# A nanobody against the sheet face and basic rim of a PH domain

This site posed a problem of mixed chemistry. Aromatic and methionine side chains on a set of strands lay beside a rim of lysines and arginine, so a binder had to cover a greasy surface while accommodating positive charge next to it. The target was a SOS1/NGEF-like PH domain-containing protein from Rhabditomorpha, and the binder was a 117-residue nanobody. The structures and binding effects described here may be plausible, but all were computed and none was measured.

Target sequence: MDSFEVAEGDEPSKERYVFLFKNKLMITDKNDRTTPATYTHCATIRLDKYTVTTHALHEDTIILKPKELGLPQFSLKPKDSGTAEYVRKAWLKDIAEEQEAYGKRAF

Starting nanobody: DVQLVESGGGVVQPGGSLRLSCVASGYTSSIDMMGWYRQAPGKEREKVAHIFSNGVQIYADSAKGRFTISRDESKNTVYLQMNSLRPEDTAAYYCRAEPRGSDDDYWGQGTLVTVSS

Structure prediction before any mutation:
């Protein structure tokens, strides 16, 4: 789990906490008022319905392009510029591994 | 195959509490996620709360602050403690599970919660 500036479609970006779970990215808001912290669901991204790339000009930004009409595009920009490239590389690797594993589980 | 059995539903007055339980059985691998959904008459099924094998808890906005999900790992049981119940919480509540290594969603048959004065 890491925090990102997340943009959904043409909406302004917002700080979100993103979880990778199997074939899903779960976009959440963090509730710091609880111990341990809990999270409020905002959106779910089904990775089998998205192509994952990087932005051509902003290499720290992960782009999720939908394969189907009617689904929004997402962009995930790591919050900490000092670790952004490392975070991006780690998340791209983990997402690719889950997409591969999903294909094997589905067949 | 995974089987999920919900219990704990019933009729309760506004402001009351109920505790739902969901017992999972028939699986060959650990369960990565269990959760609760609900469906009121004439409405789409909606997420309520999820708990993951690493302990992370994710709530719908409507459940935040009133409902608490928890699990008993020794019994593969997940609970939903529902406090400060309102008439709009009236719905059939369904347990869902995602076992490790499977994309199949497993659902219980549901337990009815009615909140009425």
């Amino acid at each position: 789990m890491d925090s990102f500036e997340v943009a959904e479609g043409d909406e302004p970006s917002k700080e979100r906490y993103v979880f990778l779970f199997k074939n899903k990215l779960m976009i959440t808001d963090k509730n710091d008022r609880t111990t341990p912290a809990t999270y409020t669901h905002c959106a779910t991204i089904r990775l089998d319905k998205y192509t994952v790339t990087t932005h051509a000009l902003h290499e720290d930004t992960i782009i999720l392009k939908p394969k189907e009409l009617g689904l929004p595009q997402f962009s995930l920009k790591p919050k900490d510029s000092g670790t952004a490239e490392y975070v991006r590389k780690a998340w791209l690797k983990d997402i690719a591994e889950e997409q591969e594993a999903y294909g094997k589980r589905a067949f | 195959d995974v089987q999920l059995v919900e219990s704990g539903g019933g009729v309760v007055q506004p402001g009351g509490s109920l505790r739902l339980s969901c017992v999972a059985s028939g699986y060959t691998s650990s369960i990565d996620m269990m959760g609760w959904y609900r469906q009121a008459p004439g409405k789409e099924r909606e997420k309520v709360a999820h708990i993951f094998s690493n302990g992370v808890q994710i709530y719908a906005d409507s459940a935040k602050g009133r409902f608490t999900i928890s699990r008993d790992e020794s019994k593969n049981t997940v609970y939903l403690q529902m406090n400060s119940l309102r008439p709009e919480d009236t719905a059939a509540y369904y347990c869902r599970a995602e076992p490790r290594g499977s994309d199949d969603d497993y659902w219980g048959q549901g337990t009815l919660v009615t909140v009425s004065s």

Residues are numbered sequentially along each chain, not by an antibody scheme. Each step mutated the best design so far, called the template, and was compared with it.

In the starting model, the binder's CDR2 lay across target Phe19, Phe21, Met26 and Thr28 and paired its backbone with target Tyr39 and His41. CDR1 touched target Phe21, while CDR3 faced target Lys22, Lys24 and Arg105.

## CDR3 and the basic rim

Step 1 combined p.Glu98Thr with p.Arg100Lys and brought a large predicted loss. Binder Glu98 had packed against target Phe21 and formed salt bridges with target Lys22 and Lys24, whereas binder Arg100 had no steady contact. The variant could not be placed with confidence. Removing the carboxylate was the likelier cause, although the pair did not isolate it.

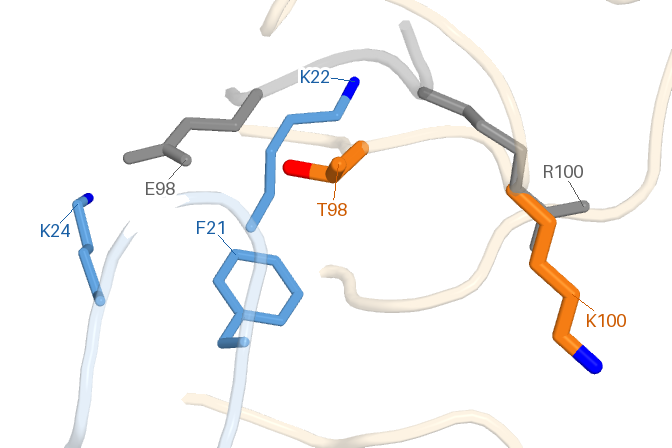
Mutations p.Glu98Thr and p.Arg100Lys are shown with target Phe21, Lys22 and Lys24, with old side chains in gray, new ones in orange and target residues in blue. Dashes in these pictures mark polar contacts in a single prediction; only those that persist from model to model count as bonds in the text.

In step 2, p.Arg100Glu was predicted to be tolerated, with no real gain. Neither side chain held a steady contact with the target, which may explain why reversing the charge mattered so little. Binder Glu98 lost its salt bridge to target Lys22 without evident cost. The template was unchanged.

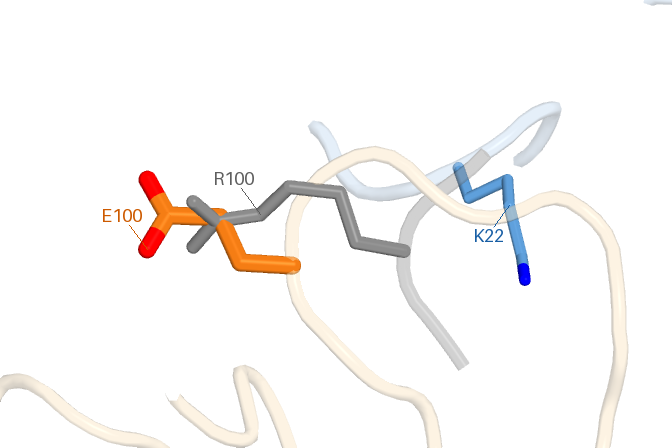
Mutation p.Arg100Glu is shown with target Lys22.

Step 3 paired p.Ser102Ala with p.Asp103Glu, and the modelled interface held level. Binder Ser102 had made a backbone hydrogen bond to target Lys22, and binder Asp103 had packed and formed a salt bridge with target Arg105. Now Ala102 packed against that arginine and Glu103 took over the backbone bond. The salt bridge to target Lys22 passed from binder Glu98 to Asp105. The loop seemed able to exchange contacts at little cost, and neither mutation was kept.

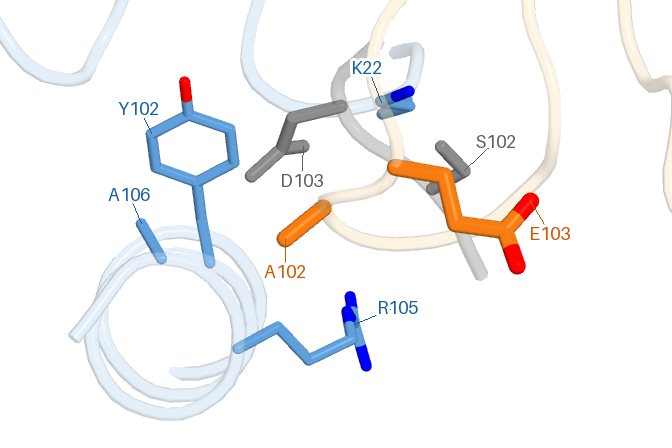
Mutations p.Ser102Ala and p.Asp103Glu are shown with target Lys22, Tyr102, Arg105 and Ala106.

The calculation was indifferent to p.Ser102Asp in step 4. Aspartate kept the backbone hydrogen bond to target Lys22 but found no salt bridge, so extra negative charge near the rim was not enough by itself. Serine stayed in the template.

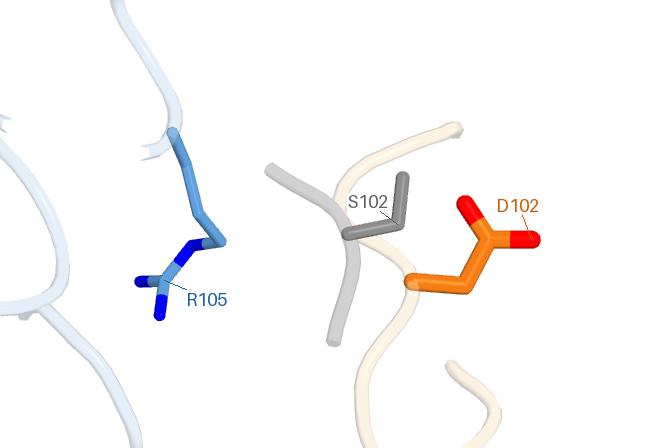
Mutation p.Ser102Asp is shown with target Arg105.

## The CDR2 strand and the flanking loops

With p.Val56Leu and p.Pro99Gln in step 5, the modelled interface deteriorated. Binder Val56 had rested on target Phe19 and Tyr39, and binder Pro99 had made a backbone hydrogen bond to target Lys22. No reliable pose emerged for the variant. Leucine may have crowded the aromatics, or losing proline may have loosened CDR3, but the two effects could not be separated.

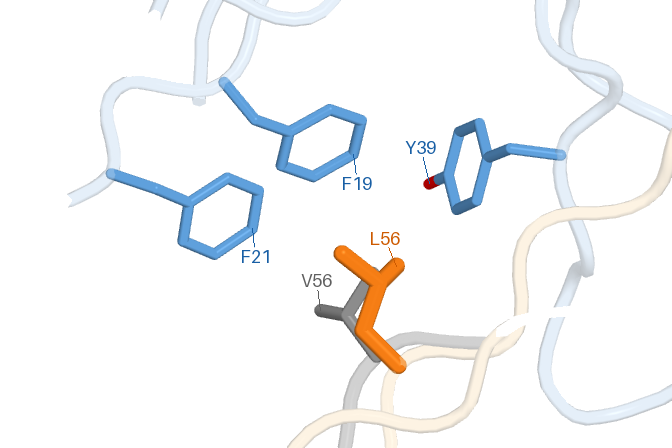
Mutation p.Val56Leu is shown with target Phe19, Phe21 and Tyr39.

Step 6, p.Asp32Glu with p.Tyr59Met, was strongly disfavored by the calculation. Binder Asp32 had packed on target Phe21. Binder Tyr59 had lain against target Thr38 while its backbone bonded to that of target Tyr39 and His41. The variant's placement was too uncertain to show what became of these contacts, and it was discarded.

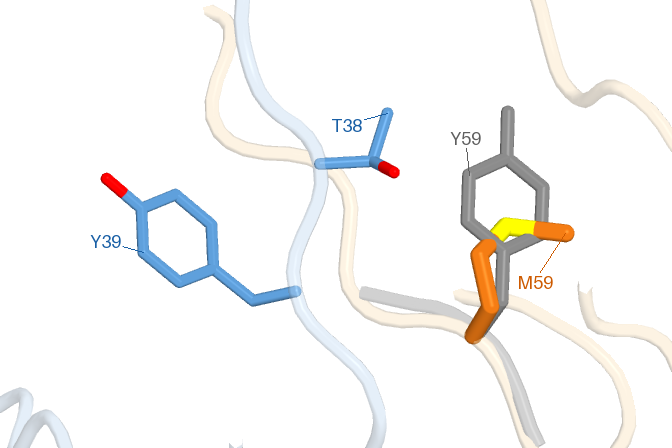
Mutation p.Tyr59Met is shown with target Thr38 and Tyr39.

Step 7 made p.Asp32Glu alone and gave a predicted gain. Glutamate packed on target Phe21 as aspartate had, so the contacts did not explain the difference, though the added methylene may have let the side chain lie more comfortably against the ring. The result pointed to Met59, alone or in combination, as the trouble in step 6. Glu32 entered the template.

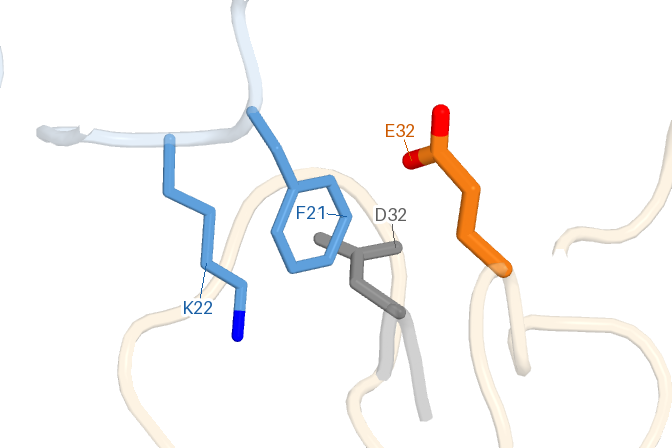
Mutation p.Asp32Glu is shown with target Phe21 and Lys22.

In step 8, p.Tyr59Asn together with p.Pro99Ser was predicted to be damaging. Both positions kept their backbone hydrogen bonds, but binder Asn59 no longer packed on target Thr38. Binder Glu32 and Met33 also came away from target Phe21, and binder Ile58 from target Tyr39. Packing had thus loosened well beyond the mutated residues, and the pair was dropped.

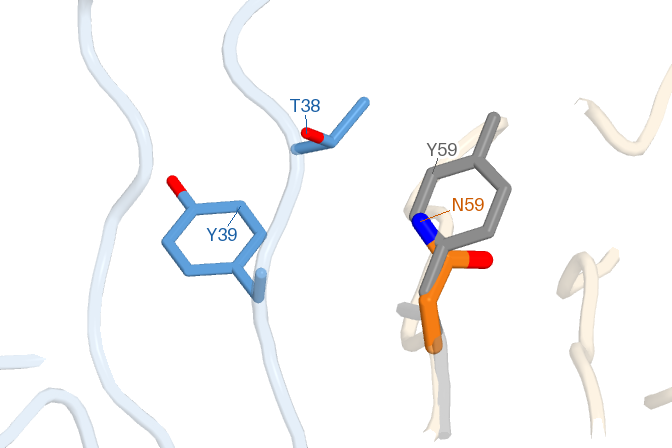
Mutation p.Tyr59Asn is shown with target Thr38 and Tyr39.

Step 9 introduced p.Gln57Ile and p.Gly101Tyr, and the modelled interface improved. Like glutamine, binder Ile57 packed on target Thr38 and bonded backbone to backbone with target Tyr39. Binder Tyr101 only grazed target Arg105, where glycine had made no steady contact. A beta-branched residue may have steadied the paired strand, and tyrosine may have restricted the loop, but neither could be credited separately. Both were carried forward.

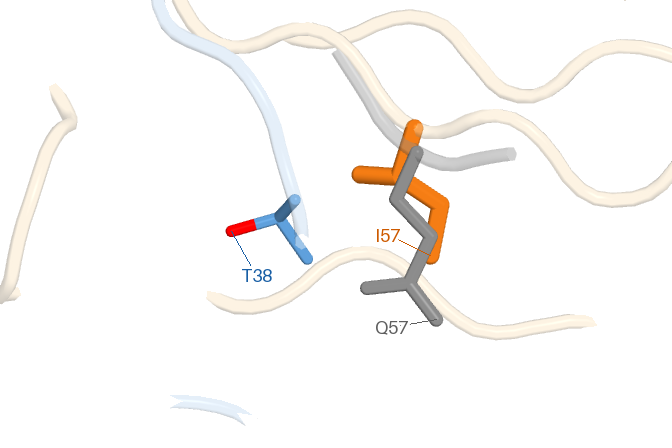
Mutation p.Gln57Ile is shown with target Thr38.

## Around target Phe21 and Thr38

A large predicted loss followed p.Met33Phe and p.Glu98Lys in step 10. Binder Met33 and Glu98 had both packed on target Phe21, and the glutamate had paired with target Lys22 and Lys24. The variant had no dependable binding pose. A lysine facing those lysines would be expected to repel them, though the bulkier Phe33 may also have contributed.

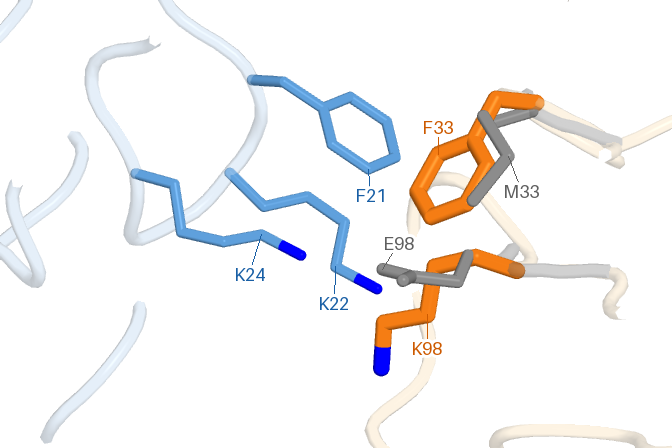
Mutations p.Glu98Lys and p.Met33Phe are shown with target Phe21, Lys22 and Lys24, with the variant laid onto the template's pose.

Step 11 tested p.Tyr59Asn alone, which was predicted to be tolerated. The backbone bonds to target Tyr39 and His41 survived, while packing on target Thr38 disappeared, as did the contact of binder Ile58 with target Tyr39. The tyrosine ring therefore looked dispensable, although the methionine variant warned against assuming that any replacement would do. The result also cast suspicion on p.Pro99Ser in step 8, with the caveat that the template had since changed. Tyr59 was retained.

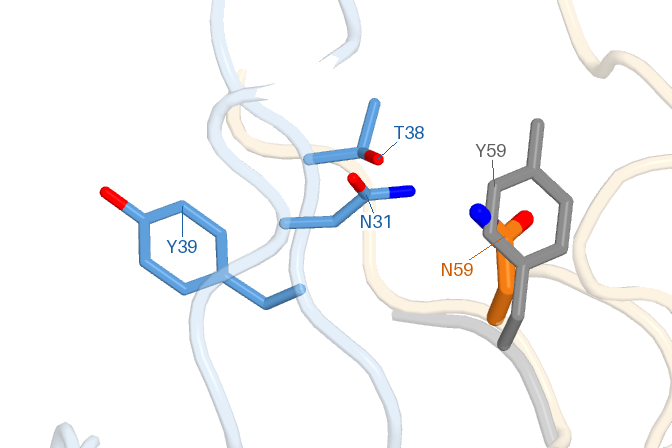
Mutation p.Tyr59Asn is shown with target Asn31, Thr38 and Tyr39.

In step 12, p.Glu98Asp was predicted to be severely damaging. Binder Glu98 had spanned target Phe21, Lys22 and Lys24, and with aspartate the complex could no longer be modelled confidently. This single mutation preserved the charge and removed just one methylene. The position apparently needed glutamate's reach as well as, presumably, its charge, which also fitted the threonine and lysine variants.

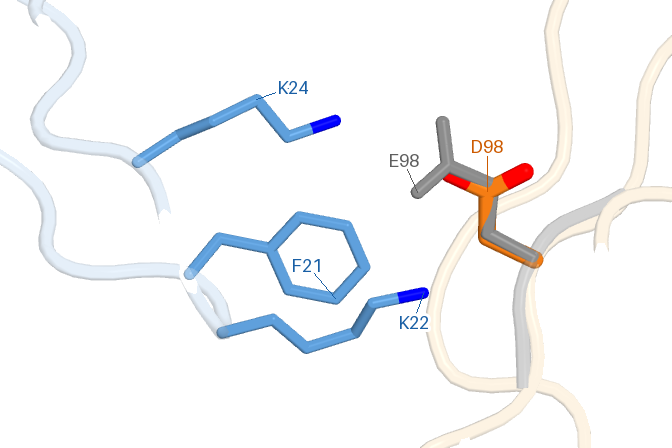
Mutation p.Glu98Asp is shown with target Phe21, Lys22 and Lys24, with the variant laid onto the template's pose.

The calculation disfavored p.Ile57Leu in step 13. Leucine kept both the packing on target Thr38 and the backbone bond to target Tyr39, so the contacts offered no explanation. The two isomers are similarly hydrophobic, which suggested that shape mattered, perhaps through isoleucine's greater preference for strands. Ile57 remained.

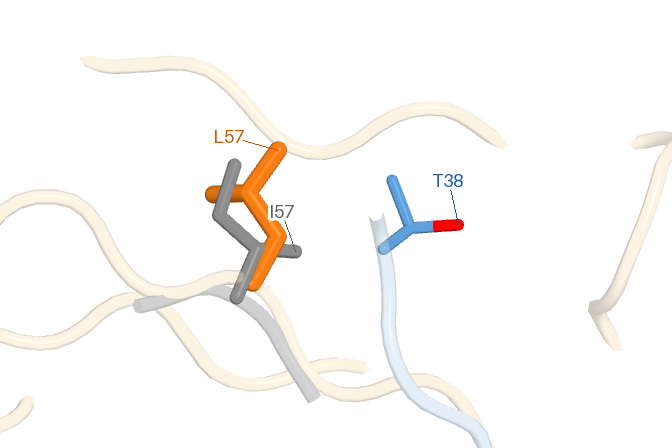
Mutation p.Ile57Leu is shown with target Thr38.

## The sheet face and its charged border

Step 14, p.His50Met, was predicted to be advantageous. Binder His50 had made no steady contact, whereas methionine packed on target Met26. A flexible, nonpolar side chain plausibly suited this greasy surface better than an imidazole. Elsewhere, binder Met33 left target Phe21 and binder Lys47 lost its hydrogen bond to target Thr44. Binder Arg96 also ceased to sit close to target Lys24, which may have eased a repulsion. Met50 joined the template.

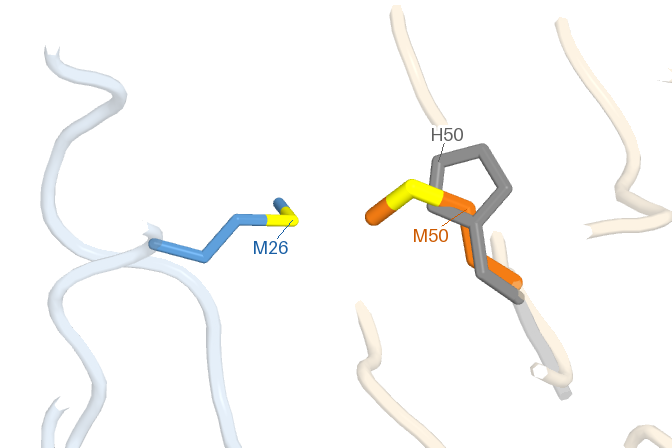
Mutation p.His50Met is shown with target Met26.

The modelled interface deteriorated sharply with p.Ile58Thr in step 15. Binder Ile58 had nestled among target Met26, Thr28, Tyr39 and His41, and the threonine variant found no convincing pose. Threonine keeps the beta branch but is smaller and carries a hydroxyl, so it probably filled this space poorly and was costly to bury. Isoleucine stayed.

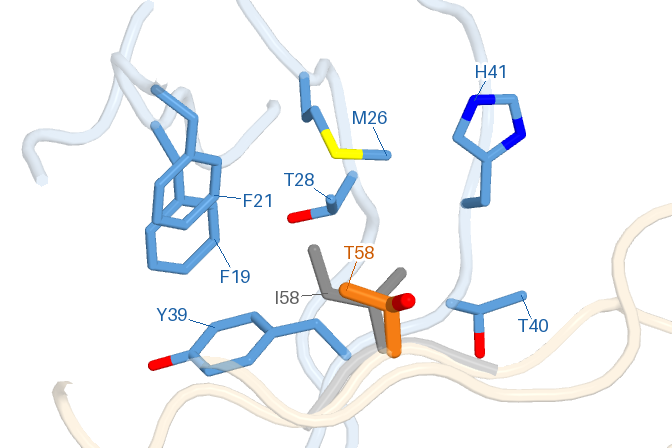
Mutation p.Ile58Thr is shown with target residues including Met26, Thr28, Tyr39 and His41, with the variant laid onto the template's pose.

Step 16 made p.Ser102Glu, which was favored by the calculation. The residue's own contact, the backbone hydrogen bond to target Lys22, was unchanged. However, binder Asp103 gained a hydrogen bond to the backbone of target Gly103, and binder Lys47 packed on target His41. Less favorably, binder Arg100 came close to the like-charged target Arg105. Aspartate had been neutral here on an earlier template, so the benefit may have come from the longer side chain resettling the loop, or from the changed background. Glu102 was adopted.

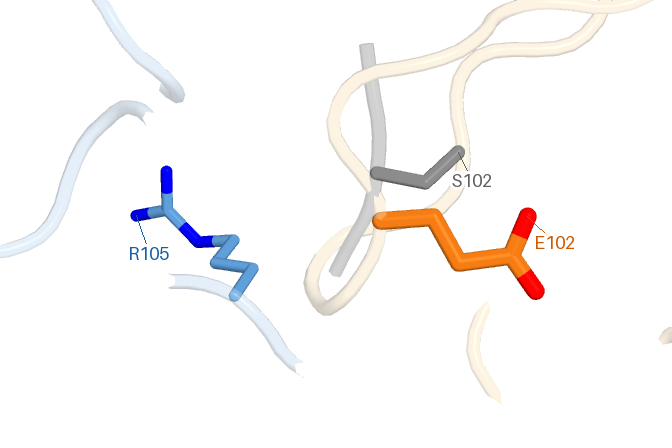
Mutation p.Ser102Glu is shown with target Arg105.

Step 17 joined p.Ile58Val to p.Glu98Trp and produced a large predicted loss. Valine trimmed the side chain that had packed on target Met26, Thr28, Tyr39 and His41, while tryptophan removed the carboxylate that had paired with target Lys24. No trustworthy pose remained. Both positions had already proved sensitive to single mutations, so either change might have been enough, and the template stood.

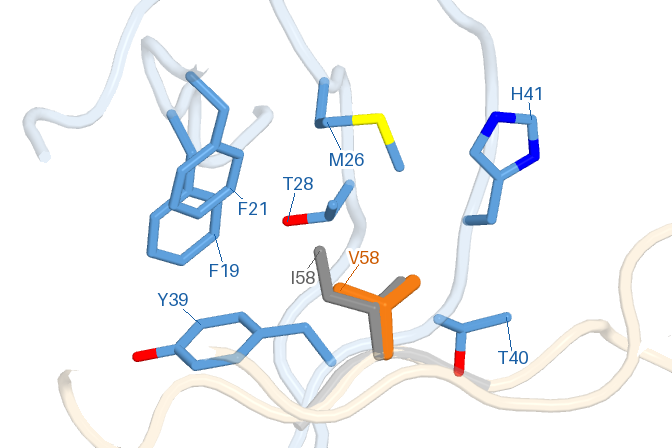
Mutation p.Ile58Val is shown with target residues including Met26, Thr28, Tyr39 and His41, with the variant laid onto the template's pose.

## The assembled interface

The best design overall came from step 16 and carried p.Asp32Glu, p.His50Met, p.Gln57Ile, p.Gly101Tyr and p.Ser102Glu. Its modelled interface was confident and was predicted to be far better than the starting one.

Final nanobody: DVQLVESGGGVVQPGGSLRLSCVASGYTSSIEMMGWYRQAPGKEREKVAMIFSNGVIIYADSAKGRFTISRDESKNTVYLQMNSLRPEDTAAYYCRAEPRYEDDDYWGQGTLVTVSS

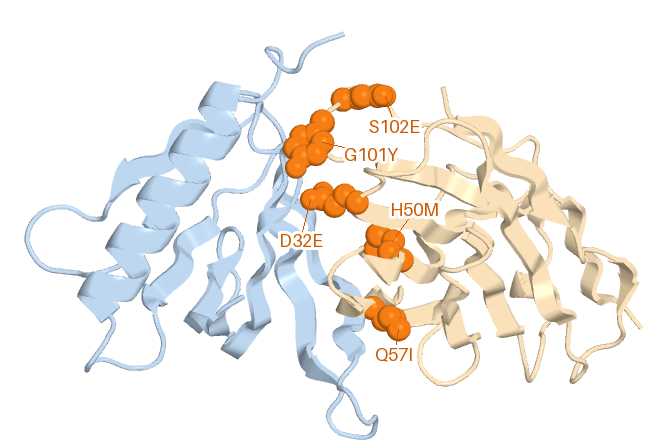
The whole final complex is shown with the target in pale blue, the binder in pale orange and side chains that differ from the start as orange spheres.

On the sheet face, the predictions favored closely fitted nonpolar side chains: binder Ile58 among target Met26, Thr28, Tyr39 and His41, and binder Met50 on target Met26. Binder Phe52, never mutated, covered target Phe21, and binder Val56 lay on target Phe19 and Tyr39. Binder positions 57 and 59 supplied the backbone pairing with target Tyr39 and His41. Isoleucine was preferred to leucine at 57, while 59 accepted tyrosine or asparagine.

At the rim, the predictions favored glutamate at binder position 98, which retained its salt bridge to target Lys24. They also favored glutamate at binder positions 32 and 102. In the final model, Glu32 packed on target Phe21 and bonded to the backbone of target Lys22, a residue also engaged by binder Pro99, Glu102 and Asp105. Added acidity alone brought no predicted gain in the earlier changes at binder positions 100 and 102.

The calculations argued most strongly against shortening or replacing binder Glu98 and against a smaller, polar residue at binder position 58. Replacing binder Pro99, or introducing Phe33, Leu56 or Met59, also looked risky, though that evidence came only from paired mutations.